Side-chain swaps in a minibinder against BamE

The target is outer membrane protein assembly factor BamE from Alcaligenaceae.

Target sequence: MKSLWRASLVALTLMLAACYSTGNAYNSNTAWLEPGVTTVADARLGLGAAPVTVYPQPDGGSIQVWHSSRALVPDAIYMERDLWLEFGPDQVLRQILRRSTS

Starting binder sequence: SNEAKEIKQLIKEAKEVVKVIDKAIKKVKKEGGDSKKAQKKIKKLKHTRETIEELIDELKIALENGYYDFDEKNIASILQKLYKYLQKLLA

All structures and outcomes here are computed predictions, not laboratory measurements.

Trial 1. The binder's Thr48 hydrogen-bonds to the backbone of target Leu72, and its Asp69 pairs backbones with target Arg99 and Thr101. What follows from swapping Thr48 to Phe and Asp69 to Tyr? Result: Predicted binding is weaker than for the starting design, which remains the running best. Tyr69 keeps the pairing, while Phe48 touches target Leu72 and Val73 but loses the hydrogen bond. That loss may matter, though neither swap is isolated.

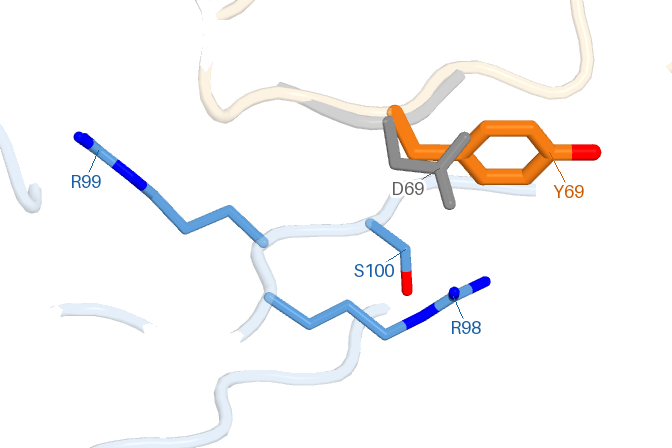
Asp69 to Tyr by target Arg98, Arg99 and Ser100, with the old side chain gray, the new orange and target residues blue. Dashes in these pictures mark polar contacts in a single prediction; the text follows the consensus of the predictions, so the two can differ.

Trial 2. What does swapping binder Glu54 to Arg do, given its salt bridge with target Arg70? Result: The modelled interaction gets weaker, and no reliable pose emerges. A positive side chain probably repels the arginine that glutamate attracted.

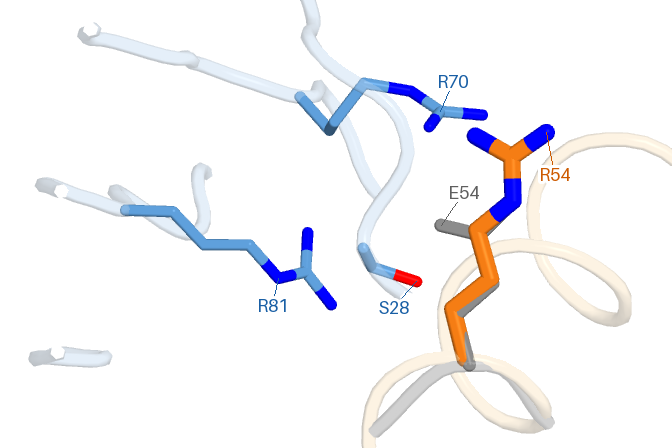
Glu54 to Arg, overlaid on the earlier pose, with target Ser28, Arg70 and Arg81.

Trial 3. Binder Leu55 rests on target Met79, while binder Glu58 touches target Ser28, salt-bridges Arg81 and hydrogen-bonds to Thr101. How do Leu55 to Tyr and Glu58 to Met fare together? Result: The calculation disfavors the pair and cannot place the binder confidently. Crowding by the ring, loss of the charge, or both could be responsible.

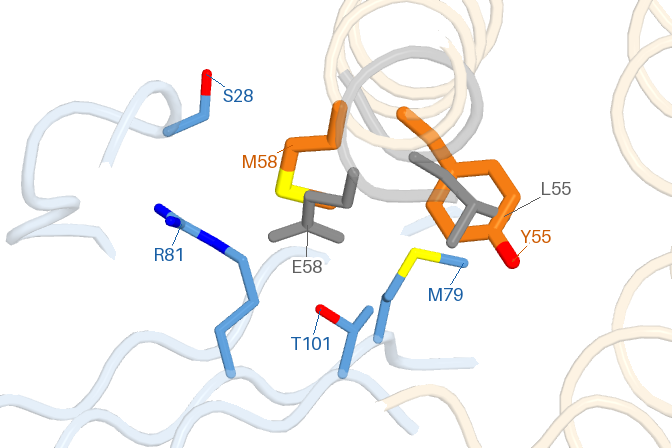
Leu55 to Tyr and Glu58 to Met, with target Ser28, Met79, Arg81 and Thr101.

Trial 4. What about binder Leu55 to Ser, at that same contact with target Met79? Result: Predicted binding is weaker, with no dependable pose. A small polar serine presumably cannot replace leucine's hydrophobic packing against methionine.

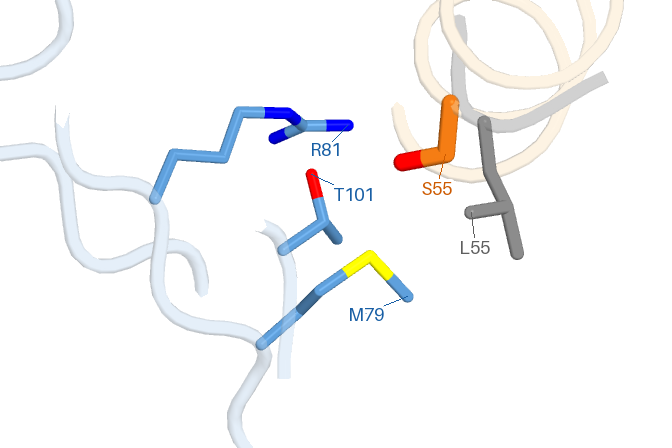
Leu55 to Ser, overlaid on the earlier pose, with target Met79, Arg81 and Thr101.

Trial 5. In the binder's loop, Tyr67 lies against target Arg99. What comes of Tyr67 to Phe? Result: Predicted binding is stronger, and this becomes the running best. Phe67 settles against target Ile96, Leu97 and Arg98, with a backbone hydrogen bond to Arg99. Without its hydroxyl, the ring likely suits this partly hydrophobic patch better.

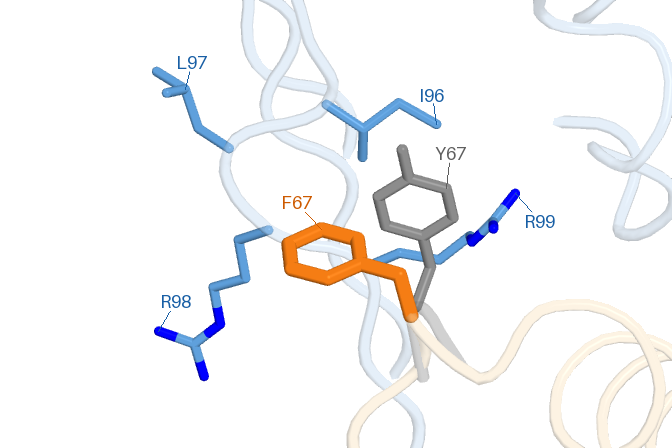
Tyr67 to Phe, the old binder overlaid on the new pose, with target Ile96 through Arg99.

Trial 6. Binder Thr51 now touches target Leu72. How does Thr51 to Asp compare? Result: Predicted binding is about the same, and the swap is not kept. Asp51 gains a salt bridge with target Arg70, but binder Glu54 loses one with target Arg81, so the changes may cancel.

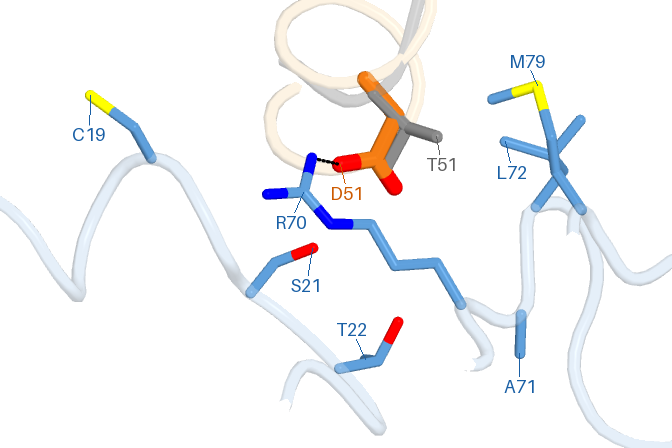
Thr51 to Asp, with nearby target residues including Arg70, Leu72 and Met79.

Trial 7. Binder Glu50 only grazes target Arg70. What is the effect of Glu50 to Met? Result: The swap is predicted to be harmless, but the running best stays. Methionine is just as marginal a contact, suggesting that this position contributes little.

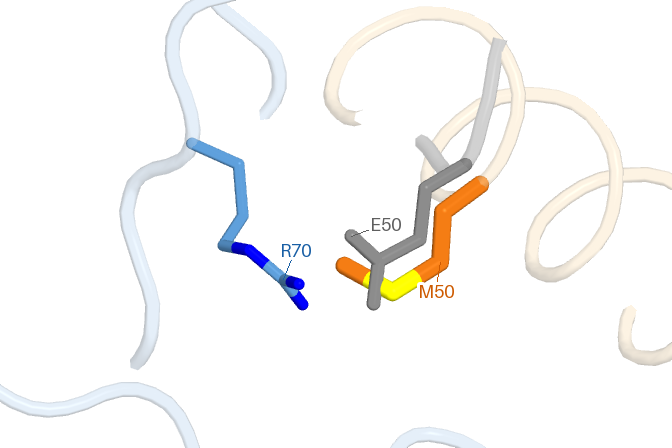
Glu50 to Met, with target Arg70.

Trial 8. Binder Asn65 has no consistent target contact, while binder Asp71 pairs backbones with target Thr101 and touches Ser102. What happens with Asn65 to Thr and Asp71 to Ser? Result: The modelled interaction gets far weaker, and the pose is uncertain. Either swap might disturb the loop shape that backbone pairing requires.

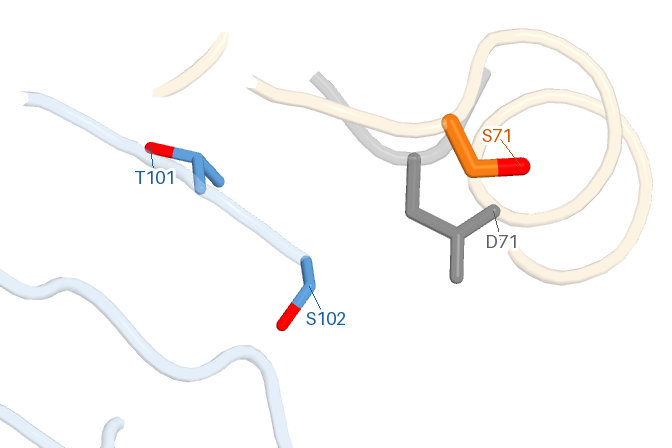
Asp71 to Ser, overlaid on the earlier pose, with target Thr101 and Ser102.

Trial 9. Binder Glu58 contacts target Ser28, Arg81 and Thr101. What does Glu58 to Asp do? Result: The variant is expected to be a weaker binder. Asp58 retains the salt bridge to Arg81 and the hydrogen bond to Thr101, but no longer lies snugly against Ser28 and Arg81. Glutamate's extra carbon seems to matter even when the charge is preserved.

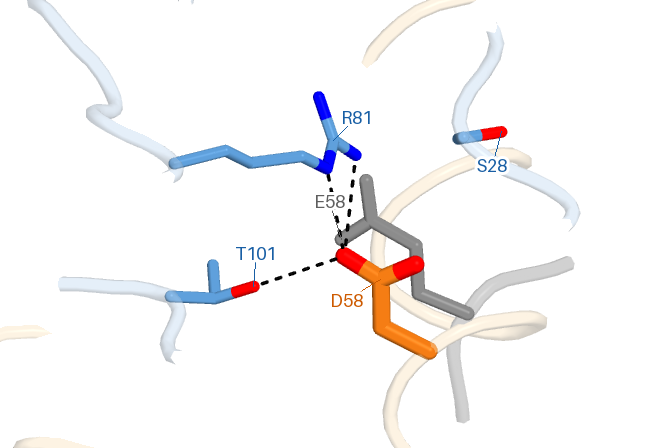
Glu58 to Asp, with target Ser28, Arg81 and Thr101.

Trial 10. Binder Lys43 makes no lasting target contact. How does the charge reversal Lys43 to Glu play out? Result: Predicted binding is essentially unchanged, and lysine stays. Glutamate finds no steady partner either, which probably explains the indifference.

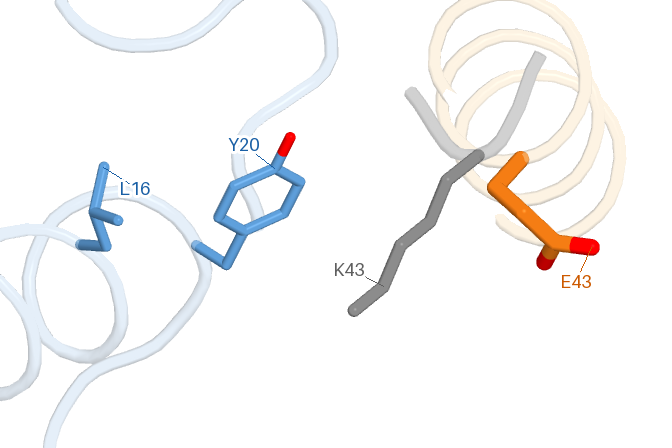
Lys43 to Glu, with target Leu16 and Tyr20.

Trial 11. Binder Thr51 touches target Leu72, and binder Glu54 touches target Ser28 and salt-bridges Arg70 and Arg81. What if Thr51 to Asp comes with Glu54 to Asp? Result: The modelled interaction gets stronger, and both swaps are carried forward. Asp51 takes over the Arg70 bridge, while Asp54 gives up both bridges and hydrogen-bonds to Ser28. Since Asp51 alone is neutral, the shorter acid at 54 appears to help, whether by itself or in combination.

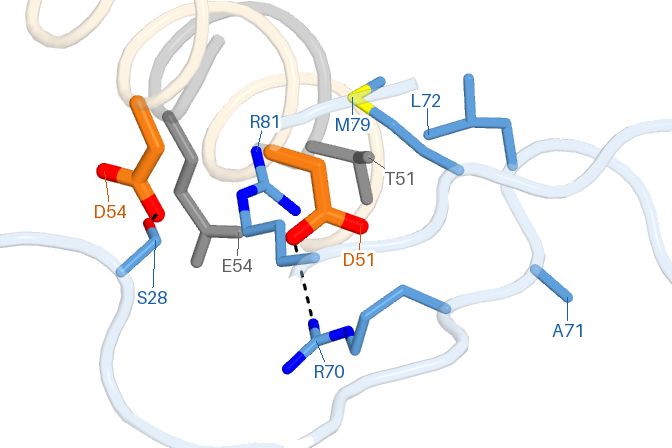
Thr51 to Asp and Glu54 to Asp, with target residues including Ser28, Arg70, Leu72 and Arg81.

Trial 12. Neither Gly66 nor Glu72 of the binder steadily touches the target. What do Gly66 to Glu and Glu72 to Leu bring? Result: The pair is predicted to be harmful. The new residues also make no steady contact, yet binder Phe67 loses its hold on target Ile96 and Leu97. Replacing the flexible glycine may reshape the loop, though the other swap could contribute.

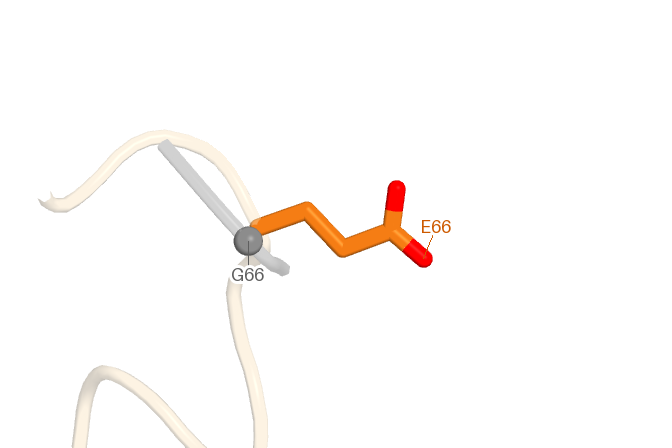
Gly66 to Glu, with no target residue near enough to draw.

Trial 13. Binder Asp69 pairs backbones with target Arg99 and Thr101 and touches Ser100. How does Asp69 to Glu fare? Result: The swap is favored by the calculation and joins the running best. Glu69 keeps those contacts and adds a salt bridge with target Arg98, probably because the longer side chain can reach it.

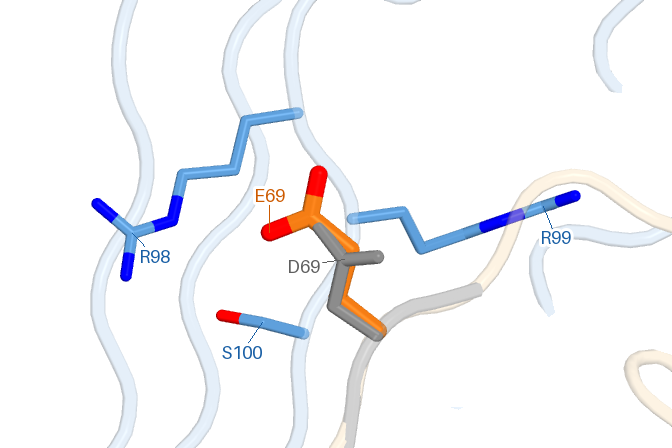
Asp69 to Glu, with target Arg98, Arg99 and Ser100.

Trial 14. Binder Ile61 now just brushes target Arg99, and binder Ala76 has no regular contact. What follows from Ile61 to Ser and Ala76 to Lys? Result: The variant is expected to be a stronger binder, and both swaps are kept. Ser61 only skims target Ala31, Lys76 has no steady partner, and a few contacts elsewhere disappear. The contacts do not explain this gain.

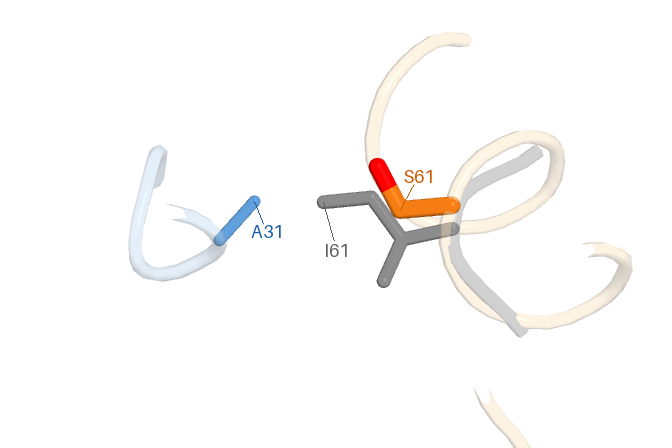
Ile61 to Ser, the old binder overlaid on the new pose, with target Ala31.

Trial 15. Binder Leu55 still meets target Met79, and binder Glu58 holds target Arg81 and Thr101. What about Leu55 to Tyr with Glu58 to Gln? Result: Predicted binding is far weaker, with no trustworthy pose. As in trial 3, added bulk and lost charge are both plausible causes and cannot be separated.

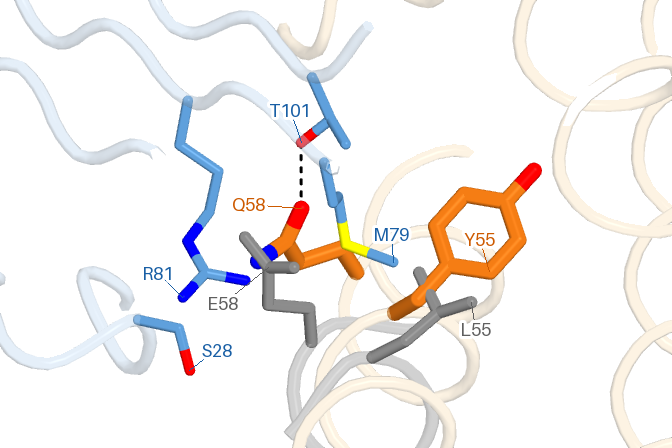
Leu55 to Tyr and Glu58 to Gln, with target Ser28, Met79, Arg81 and Thr101.

Trial 16. Binder Thr48 hydrogen-bonds to and rests against target Leu72, while binder Glu58 salt-bridges target Arg81. What comes of Thr48 to Ser and Glu58 to Arg? Result: The modelled interaction gets weaker. Ser48 keeps the hydrogen bond but loses the packing, and Arg58 puts a positive charge beside Arg81. Repulsion and the missing methyl group may both count.

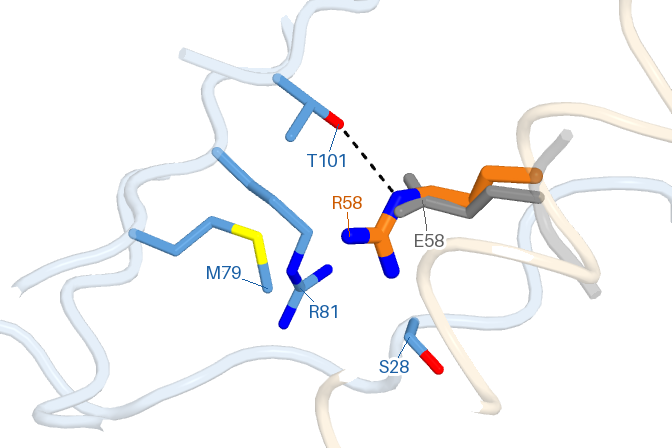
Glu58 to Arg, with target Ser28, Met79, Arg81 and Thr101.

Trial 17. Binder Phe67 sits on target Ile96 and Leu97, and binder Glu69 salt-bridges target Arg98. How do Phe67 to Trp and Glu69 to Thr compare? Result: The pair is strongly disfavored by the calculation. Backbone pairing survives, but Trp67 trades Leu97 for target Arg99, and Thr69 loses the salt bridge and its contact with target Ser100. Either change could account for the drop.

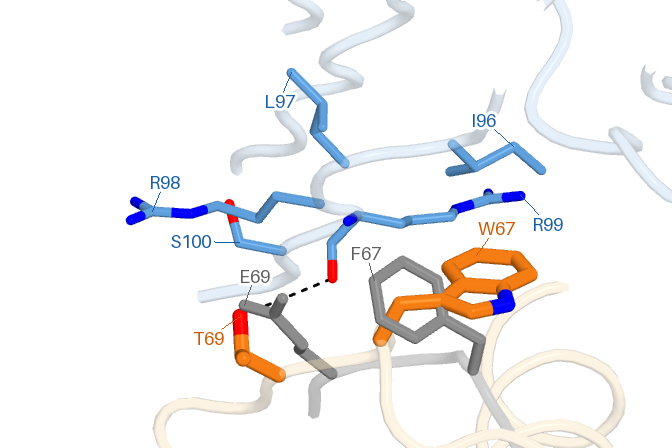
Phe67 to Trp and Glu69 to Thr, with target Ile96 through Ser100.

Trial 18. Binder Tyr68 leans on target Arg99. What does Tyr68 to Glu do? Result: Predicted binding is far weaker. Glu68 forms a salt bridge with Arg99, but binder Phe67 loses its backbone hydrogen bond to that residue. The aromatic ring may position the loop in a way that a charge pair cannot.

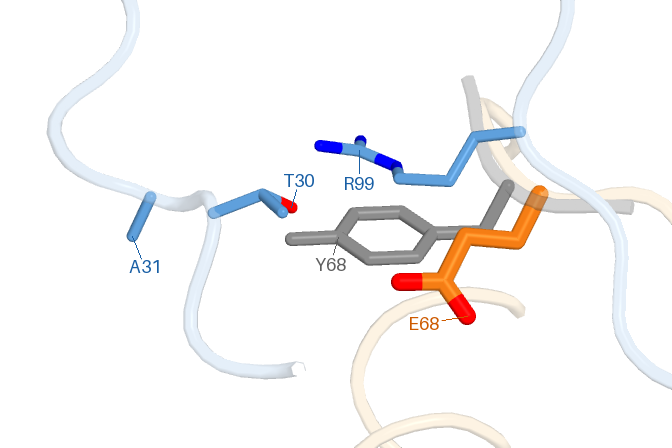
Tyr68 to Glu, with target Thr30, Ala31 and Arg99.

The overall best design comes from trial 14 and is expected to be a far stronger binder than the start, with a confidently modelled interface. It carries Thr51 to Asp, Glu54 to Asp, Ile61 to Ser, Tyr67 to Phe, Asp69 to Glu and Ala76 to Lys.

Final binder sequence: SNEAKEIKQLIKEAKEVVKVIDKAIKKVKKEGGDSKKAQKKIKKLKHTREDIEDLIDELKSALENGFYEFDEKNIKSILQKLYKYLQKLLA

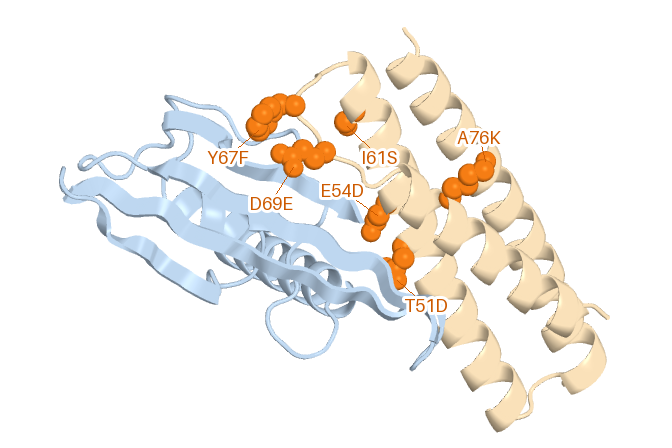
The final complex, with the target pale blue, the binder pale orange and the changed side chains as orange spheres.

What does this target want from a binder? The predictions favor acids of suitable length facing its arginines: binder Asp51 at target Arg70 (together with binder Asp54), Glu58 at Arg81, and Glu69 at Arg98. They also favor a binder loop that pairs its backbone, at 69 and 71, with the target strand holding Arg99 and Thr101. In that loop, Phe67 covers target Ile96 and Leu97, and Tyr68 lies on target Arg99. From the binder's helices, Thr48 hydrogen-bonds to target Leu72, while Ile52, Leu55, Ile78 and Tyr85 supply hydrophobic contact with target Leu72, Met79, Ile77 and Val73, respectively.

The predictions disfavor Arg at binder position 54, Ser at 55, Asp at 58 and Glu at 68, the last despite a new salt bridge. Paired swaps also suggest caution with bulkier rings at 48, 55 and 67, removing the acid at 58 or 69, and replacing Gly66 or Asp71, although none of these is tested alone.